A glutamate stands out at this site on the DUF4369 domain-containing protein from Bacteroidota: it lies in a loop, with two arginines and a hydrophobic patch for neighbours. The binder facing it is an antibody Fv. All structures here, and the direction of every binding change, come from computation and have not been checked by experiment.

Target: MMILSCSENKNYVIEGTFENEKYDGEYVFLLPLDGVMPRIIDSVQVKDRSFVFTGKADSAQMKIIRMRHLLRLDIQELLVVVEPGNIWVRLDTVSAAGGTPQNEKLQAWKEVKMQSDETMNLLKRMSQIDVDQETAGRISEQWEKIQADFKKYSLQFIEENRGTAVGRFVSDMTGGSQ

Starting Fv: VH: DVQLQESGPGLVKPSQSLSLTCSVTGYSSGPLVLWNWIRQFPGNKLEWMGYINIIGKTYYNPSLKNRVSITRDTSKNQFFLKLNSVTAEDTARYYCTRQEDDLMYWGQGTLVTVSA VL: DIVMTQSQKFMSTSVGDRVSITCKASQNINEYLAWYQQKPGQSPKLLIYSASYRNTGVPDRFTGSGSGTDFTLTINNMKSEDLADYFCQQLVSLPLTFGAGTKLELK

In silico complex, binder last:
Amino acid sequence: MMILSCSENKNYVIEGTFENEKYDGEYVFLLPLDGVMPRIIDSVQVKDRSFVFTGKADSAQMKIIRMRHLLRLDIQELLVVVEPGNIWVRLDTVSAAGGTPQNEKLQAWKEVKMQSDETMNLLKRMSQIDVDQETAGRISEQWEKIQADFKKYSLQFIEENRGTAVGRFVSDMTGGSQ
Amino acid sequence: DVQLQESGPGLVKPSQSLSLTCSVTGYSSGPLVLWNWIRQFPGNKLEWMGYINIIGKTYYNPSLKNRVSITRDTSKNQFFLKLNSVTAEDTARYYCTRQEDDLMYWGQGTLVTVSA
Amino acid sequence: DIVMTQSQKFMSTSVGDRVSITCKASQNINEYLAWYQQKPGQSPKLLIYSASYRNTGVPDRFTGSGSGTDFTLTINNMKSEDLADYFCQQLVSLPLTFGAGTKLELK
Repeated sequence: MMILSCSENKNYVIEGTFENEKYDGEYVFLLPLDGVMPRIIDSVQVKDRSFVFTGKADSAQMKIIRMRHLLRLDIQELLVVVEPGNIWVRLDTVSAAGGTPQNEKLQAWKEVKMQSDETMNLLKRMSQIDVDQETAGRISEQWEKIQADFKKYSLQFIEENRGTAVGRFVSDMTGGSQ
Repeated sequence: DVQLQESGPGLVKPSQSLSLTCSVTGYSSGPLVLWNWIRQFPGNKLEWMGYINIIGKTYYNPSLKNRVSITRDTSKNQFFLKLNSVTAEDTARYYCTRQEDDLMYWGQGTLVTVSA
Repeated sequence: DIVMTQSQKFMSTSVGDRVSITCKASQNINEYLAWYQQKPGQSPKLLIYSASYRNTGVPDRFTGSGSGTDFTLTINNMKSEDLADYFCQQLVSLPLTFGAGTKLELK
């Protein structure tokens, strides 16, 4: 009875790749999201443009995959859900993950967030040019619309993902004022 | 190109609360960014006061004996320090910082004097 | 708490000298050690992170070395603009802690 874990797959496999061999020999780290220190959960060396993490996930948890500090200018550190199943990861200037239910949902949310952030960055750059008052007003209105649209999207995401690690993460990320 | 600016009253009376705001511009988020408050006493001693992370969790220096709280307003890109029951020993220059791992970006600091 | 000790509070030096500032941790902090430079009226500026890596814009005359408990910041060919206070900080354990600082002065 107490060995029922053999009838449930709790194992995860994270299969990571790079586009080229530039990073072969470097280390990739698996880190907790909720920690005071970068306490390394696991580390692995890149070989043949790839790396693998394996382990058990008793529950789905948000984690970080990253490299040493100087490489983070070239290789974006990555939010990932550690959950049972086969998780693919691509590390690049824009990193991505998928292959399991919550990673697919998280990736979709991250892509909407990235598009929202890029649009807001463009509006910020436009507002830093000497613009007339009418143009400044239109930039401000667009800025507010983008923020409101992303907030609405995130609230819908949270509702659809209630009780999951990704739903809680997005709720904390977007709704926390404390 | 992150910039941090501290603001708040420069003079606080003993037994009252010190409240400071850190305003962040040029902010780019990473999942492991920490927002710290650090103070520097006359004589240059530096003391870490605490931080708040991207999901709103806080950690404080036990030396402050639960007098400190750090909060945030993500819509305004601001985070806040409150220090209760201040004494003259709390006179210091207060800094807010953005920390990513062992890389730290400092604000300019604001001087707070605790005096009757 | 991890105590960070900078045993020399003041160091007298001359332009052109090689200067070594030490920092000792009360327990192993691996390479999670930063060095800061602070000039009067300014905030601390990060020089070295992860014990040995220079921050962007830091001249190569600044080098960091060490791991575990014993760390050194070395300034080769000291220049007058290098006269400042220097602090170490550990970033492995809460509370985060700093050394008391070392002030470089002209002889």

Numbering runs sequentially along each chain rather than by an antibody scheme. Binder residues are labelled heavy or light, and all others belong to the target.

The glutamate is Glu77. Initially, heavy Pro31 rests against it and against Ile64 and Leu79, while heavy Glu100 brings a like charge close by. Heavy Asp101 forms salt bridges with Arg66 and Arg72, heavy Lys57 pairs with Asp34, and heavy Ile55 leans on Phe169 and Asp172.

## Design 1: both chains

Heavy Ile55→Thr/heavy Asp101→Glu/light Glu31→Lys is predicted to leave binding about unchanged, so the parent sequence stays. The threonine in CDR-H2 keeps Phe169 and trades Asp172 for Leu33. The longer acid in CDR-H3 retains the Arg66 salt bridge and reaches Met37 and His69, but loses Arg72 and approaches Glu77. Light position 31 makes no lasting contact either way. Gains and losses may cancel.

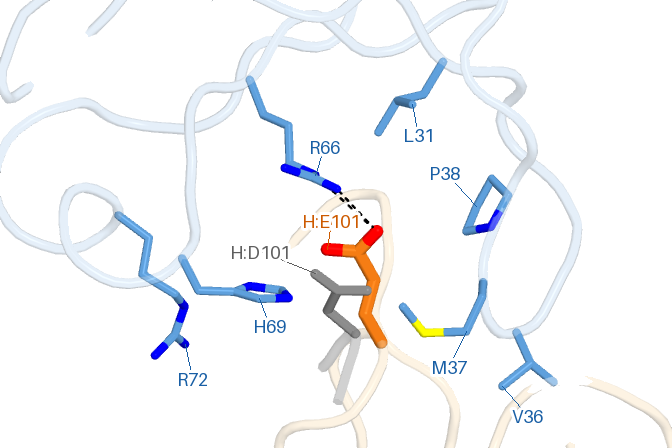
Heavy Asp101→Glu, with the old side chain gray, the new one orange, and target residues including Arg66, His69 and Arg72 blue. Only one of the repeated predictions is pictured each time, with dashes for its possible hydrogen bonds; the text goes by what most predictions agree on, which may be fewer bonds.

## Design 2: heavy 51

Heavy Tyr51→Asp is predicted to diminish binding sharply and is dropped. This CDR-H2 tyrosine only grazes Gly35 and Val36, yet the variant cannot be placed reliably on the target. Such faint contacts do not explain the loss, though the ring may support the surrounding binder loops.

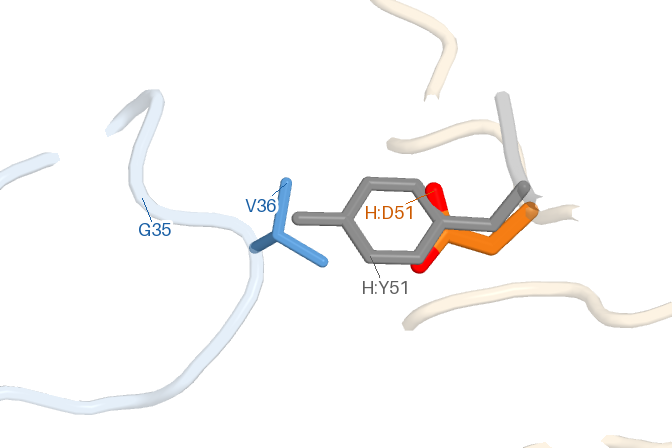
Heavy Tyr51→Asp beside target Gly35 and Val36.

## Design 3: heavy 55

Heavy Ile55→Asn is also predicted to diminish binding greatly. The isoleucine lies against Phe169 and Asp172 on a target helix, whereas asparagine yields no trustworthy pose. Since threonine is tolerated in design 1, the position may prefer a β-branched side chain with some nonpolar surface.

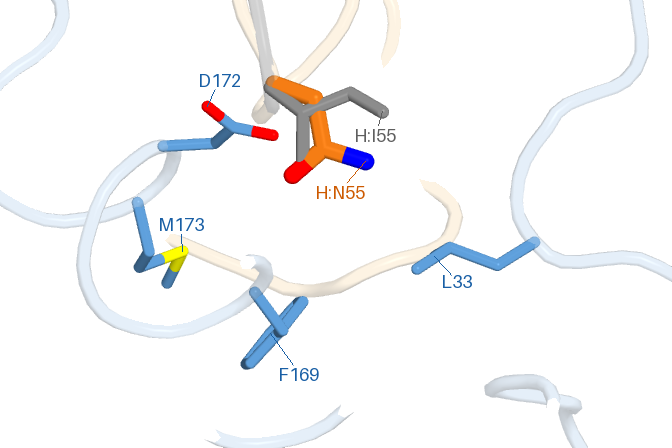
Heavy Ile55→Asn, laid onto the parent pose, with target Leu33, Phe169, Asp172 and Met173.

## Design 4: three aromatic side chains

With heavy Tyr51→His/heavy Asp101→Tyr/light Leu91→Phe, predicted binding holds level and the parent sequence is retained. The new tyrosine replaces the salt bridges with hydrogen bonds to Arg66 and Glu77, and lies against Arg66, which may compensate for the missing charge. The histidine merely brushes Val36, and light position 91 in CDR-L3 stays at the edge of Met37.

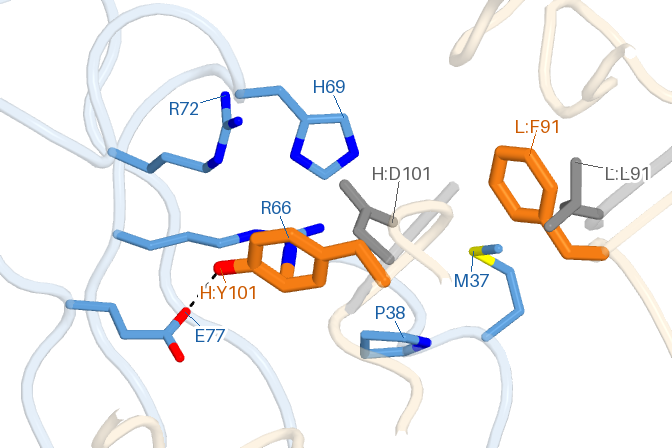
Heavy Asp101→Tyr/light Leu91→Phe near target Met37, Arg66, Arg72 and Glu77.

## Design 5: heavy 34

Heavy Leu34→Tyr makes little difference to predicted binding and is not kept. This CDR-H1 position exchanges a glancing contact with Val36 for equally faint ones along Leu33 to Gly35. The pose shifts, giving light Tyr49 a hydrogen bond to His69 but taking heavy Ile54 off Met173.

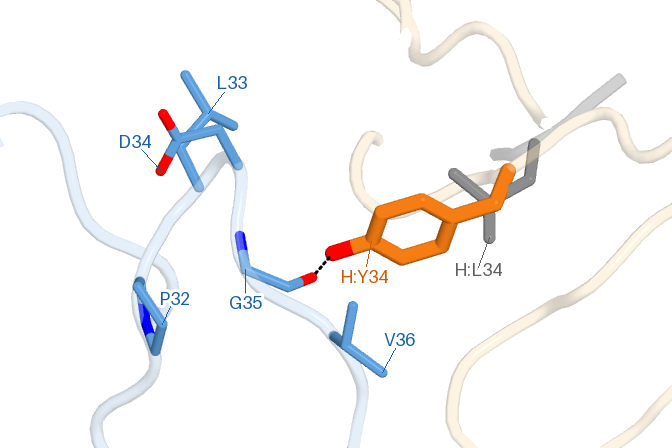
Heavy Leu34→Tyr along the target loop from Pro32 to Val36.

## Design 6: heavy 57

The mutation heavy Lys57→Tyr is predicted to diminish binding severely, so lysine stays. It sits against Asp34 and forms a salt bridge with it, while the tyrosine variant finds no dependable pose. A neutral ring cannot replace that charge pair, which probably helps hold CDR-H2 on the target loop.

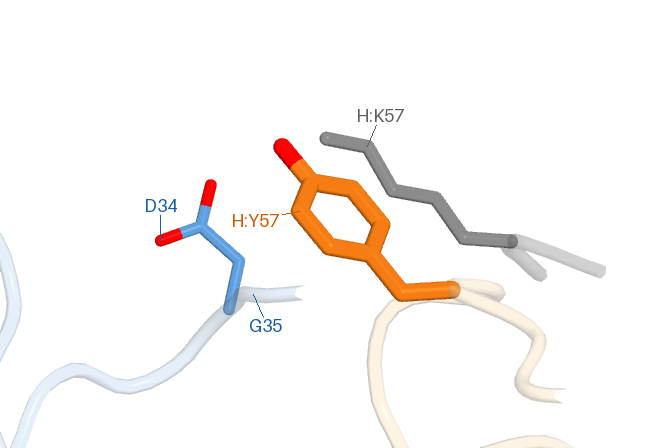
Heavy Lys57→Tyr with target Asp34 and Gly35.

## Design 7: light 32

Light Tyr32→His is predicted to boost binding and enters the parent sequence. Neither ring makes a persistent target contact from CDR-L1 in this comparison, so the contacts leave the gain unexplained.

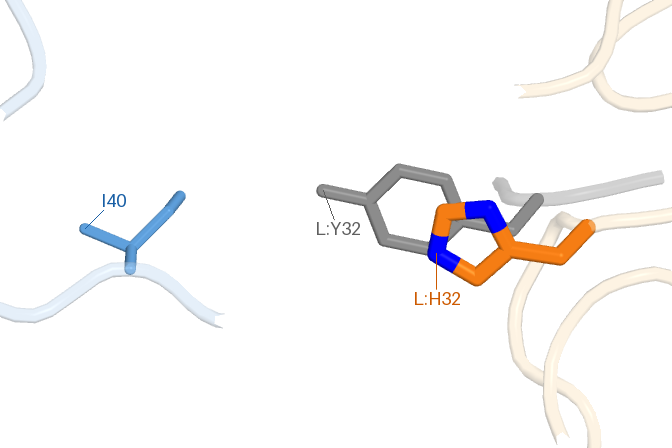
Light Tyr32→His with target Ile40.

## Design 8: heavy 59

Predicted binding is essentially the same after heavy Tyr59→Glu, which is set aside. The CDR-H2 tyrosine rests on Val36, and the glutamate has no regular partner. Meanwhile heavy Leu34 picks up Val36, heavy Leu32 meets Pro38, and light His32 replaces light Leu94 against Met37, perhaps offsetting the loss.

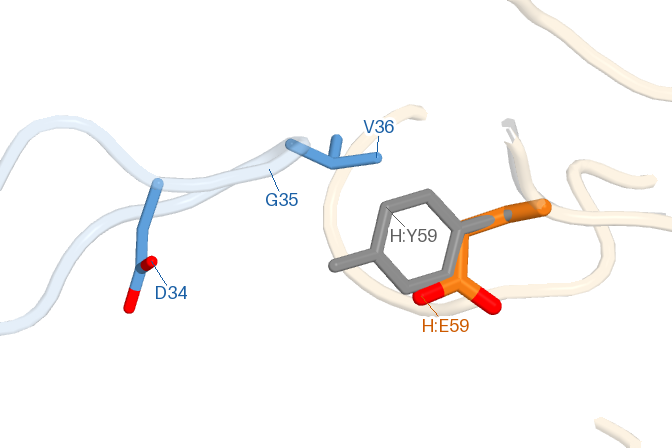
Heavy Tyr59→Glu beside target Asp34, Gly35 and Val36.

## Design 9: heavy 31

Heavy Pro31→Leu is predicted to boost binding and is carried forward. Leucine keeps this CDR-H1 position against Ile64, Glu77 and Leu79, extends to Leu78, and adds a backbone hydrogen bond to Glu77. Proline has no backbone NH, so replacing it plausibly helps hydrogen bonding as well as hydrophobic coverage. Elsewhere, heavy Asn53 gains a hydrogen bond to Asp34.

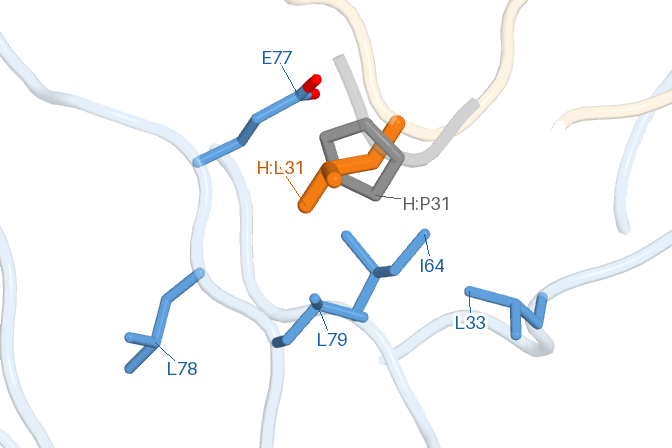
Heavy Pro31→Leu among target Ile64, Glu77, Leu78 and Leu79.

## Design 10: heavy 101

On its own, heavy Asp101→Ser is predicted to diminish binding, and it is discarded. Serine gives up the salt bridges to Arg66 and Arg72 and only skims Met37. The glutamate and tyrosine tolerated in earlier combinations both engage Arg66, suggesting that this arginine is the partner to preserve.

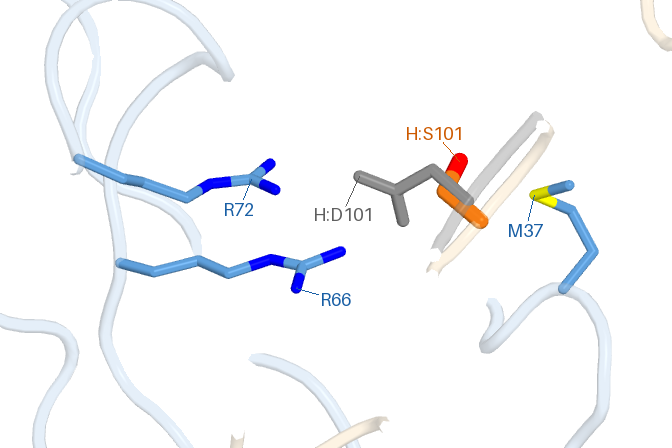
Heavy Asp101→Ser with target Met37, Arg66 and Arg72.

## Design 11: light 32 again

Light His32→Trp is predicted to diminish binding, so histidine remains. In the current parent sequence it lies against Met37, whereas tryptophan just brushes Arg39. Heavy Asn53 and heavy Tyr59 also lose their hydrogen bonds to Asp34. With histidine ahead of both tyrosine and tryptophan, a smaller ring may fit best.

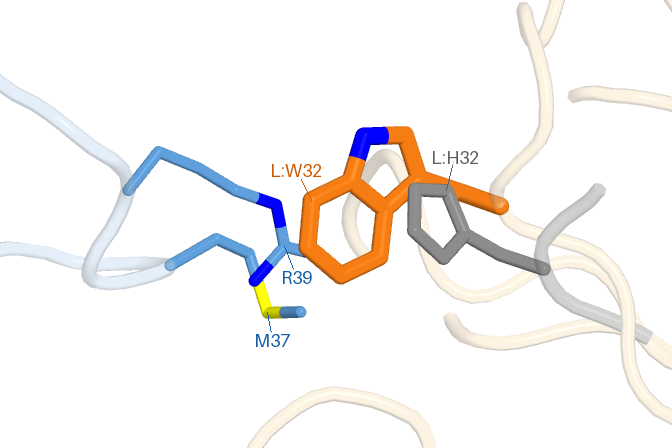
Light His32→Trp near target Met37 and Arg39.

## Design 12: all three heavy loops

Together, heavy Leu31→Phe/heavy Tyr51→Asn/heavy Asp101→Gln are predicted to diminish binding greatly. In a shifted pose, phenylalanine touches Leu79 and Met173 but loses Ile64 and the backbone bond to Glu77. Glutamine bonds to His69 instead of the arginines, and asparagine has no stable contact. The blame cannot be assigned to one mutation.

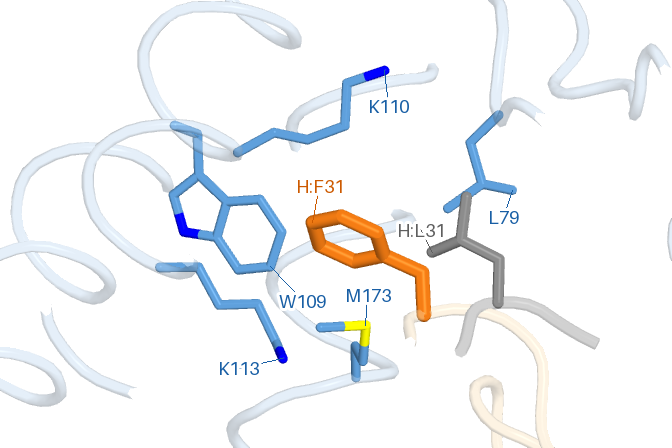
Heavy Leu31→Phe, with the old binder laid onto the new pose, near target Leu79, Trp109, Lys113 and Met173.

## Design 13: heavy 100

Heavy Glu100→Leu is predicted to diminish binding and is left behind. It removes the like charge that CDR-H3 holds near Glu77, but leucine scarcely reaches Arg72. With Arg66 also nearby, this region is highly polar, and a side chain unable to form hydrogen bonds may suit it poorly.

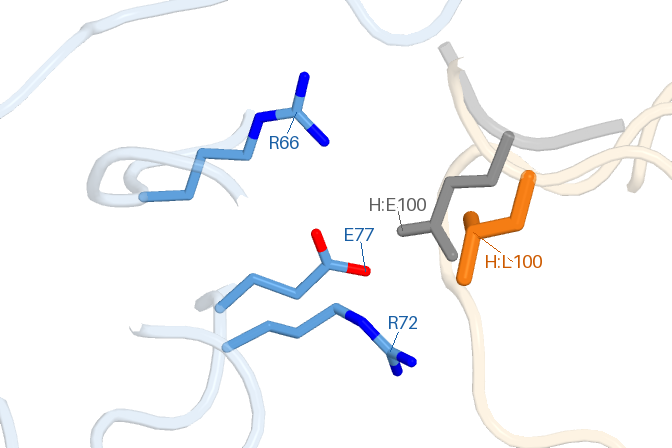
Heavy Glu100→Leu among target Arg66, Arg72 and Glu77.

## Design 14: heavy 32, 34 and 51

The combination heavy Leu32→Ile/heavy Leu34→Tyr/heavy Tyr51→Asn is predicted to diminish binding. The pose moves, and heavy position 32 leaves Leu33, Pro38 and Arg66 for Glu77 and Leu79 while keeping Ile64. The tyrosine trades Val36 for Gly35 and a bond to the Asp34 backbone, and the asparagine finds no partner. Heavy Leu31 loses Ile64 and Glu77, backbone bond included, which may outweigh the new contacts.

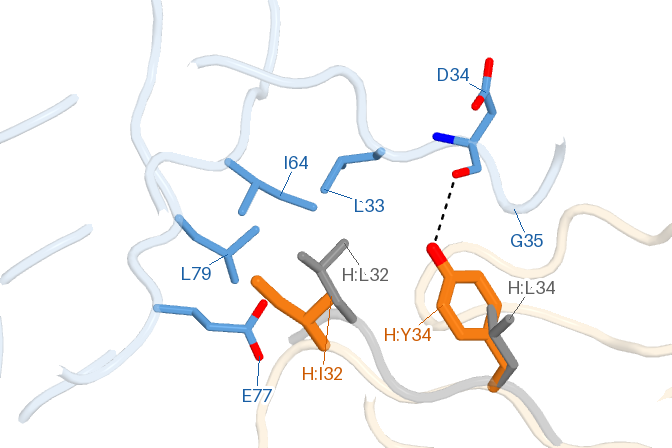
Heavy Leu32→Ile/heavy Leu34→Tyr, with the old binder laid onto the new pose, near target Asp34, Ile64, Glu77 and Leu79.

## Design 15: heavy 30, 55 and 57

Heavy Gly30→Arg/heavy Ile55→Phe/heavy Lys57→Tyr is predicted to diminish binding steeply. As the binder repositions, arginine reaches His69 and bonds to the backbone of Leu73 and Ile75. Phenylalanine keeps Leu33 and Phe169 but loses Asp172, and tyrosine forfeits the Asp34 salt bridge. That last mutation is damaging alone in design 6, so the other two cannot be judged here.

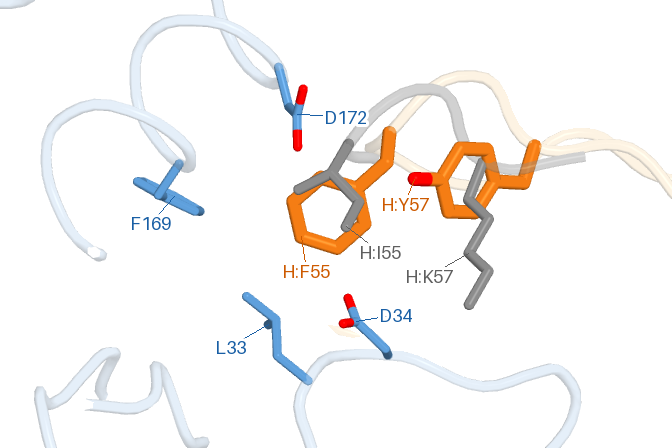
Heavy Ile55→Phe/heavy Lys57→Tyr with target Leu33, Asp34, Phe169 and Asp172.

## Design 16: heavy 30

Heavy Gly30→Leu leaves predicted binding where it is, and the parent sequence stands. Glycine hardly meets Glu77, while leucine settles against Arg72. Heavy Glu100 is no longer close to Glu77, but heavy Ile54 loses Met173, so the exchange may be roughly even.

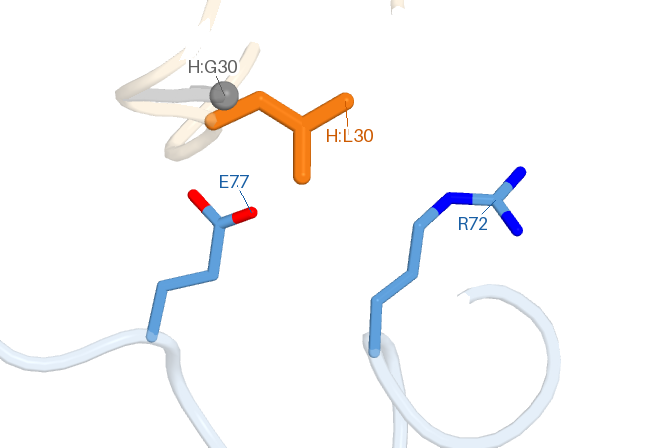
Heavy Gly30→Leu beside target Arg72 and Glu77.

## Design 17: heavy 30, 31 and 100

Heavy Gly30→Leu/heavy Leu31→Ile/heavy Glu100→Tyr is predicted to boost binding, and all three are kept. Leucine again meets Arg72. Isoleucine gives up Leu78 but preserves Ile64, Leu79 and the backbone bond to Glu77, and heavy Leu32 adds its own backbone bond to that glutamate.

Tyrosine replaces the like-charge encounter with hydrogen bonds to Arg66 and Glu77, while lying against Arg72 and Glu77. Its hydroxyl can both donate and accept a hydrogen bond, which may suit this mixed-charge spot better than the leucine of design 13. Tyrosine is never tested alone here, however, so the gain belongs to the combination.

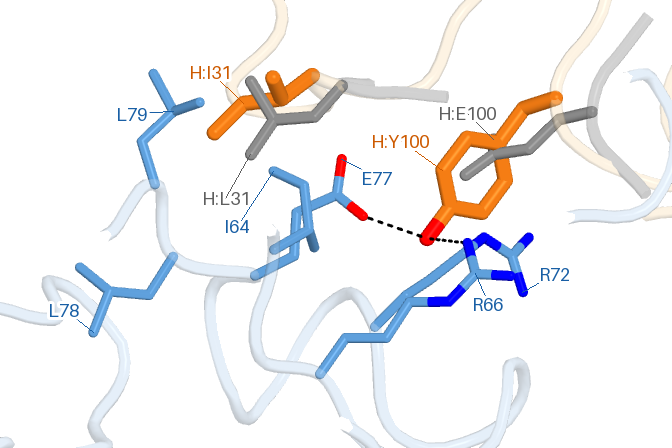
Heavy Leu31→Ile/heavy Glu100→Tyr among target Ile64, Arg66, Arg72, Glu77 and Leu79.

## What the target wants

Design 17 is the best overall and is predicted to bind far better than the starting Fv. It carries heavy Gly30→Leu/heavy Pro31→Ile/heavy Glu100→Tyr/light Tyr32→His.

Final Fv: VH: DVQLQESGPGLVKPSQSLSLTCSVTGYSSLILVLWNWIRQFPGNKLEWMGYINIIGKTYYNPSLKNRVSITRDTSKNQFFLKLNSVTAEDTARYYCTRQYDDLMYWGQGTLVTVSA VL: DIVMTQSQKFMSTSVGDRVSITCKASQNINEHLAWYQQKPGQSPKLLIYSASYRNTGVPDRFTGSGSGTDFTLTINNMKSEDLADYFCQQLVSLPLTFGAGTKLELK

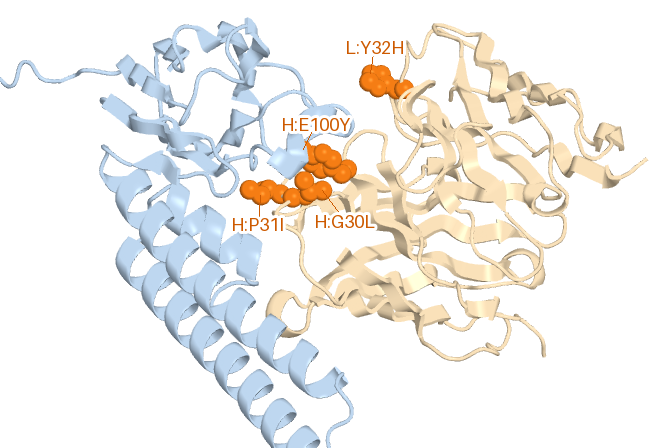
The final complex, with the target pale blue, the binder pale orange, and side chains that differ from the start as orange spheres.

The predictions favor an interface carried mainly by the heavy chain. Heavy position 31 does best with leucine or isoleucine against Ile64 and Leu79, and a backbone free to bond to Glu77. Beside it, the favored combination has heavy Leu30 on Arg72, heavy Tyr100 linking Arg66 and Glu77, and heavy Asp101 paired with Arg66.

In CDR-H2, they favor a ring at heavy 51, a β-branched residue at heavy 55 against Phe169, and lysine at heavy 57 for Asp34. At light 32, near Met37, they prefer histidine to larger rings.

They argue against aspartate at heavy 51, asparagine at heavy 55, tyrosine at heavy 57, leucine at heavy 100 and serine at heavy 101, and against combinations that pull heavy 31 away from Ile64 and Glu77.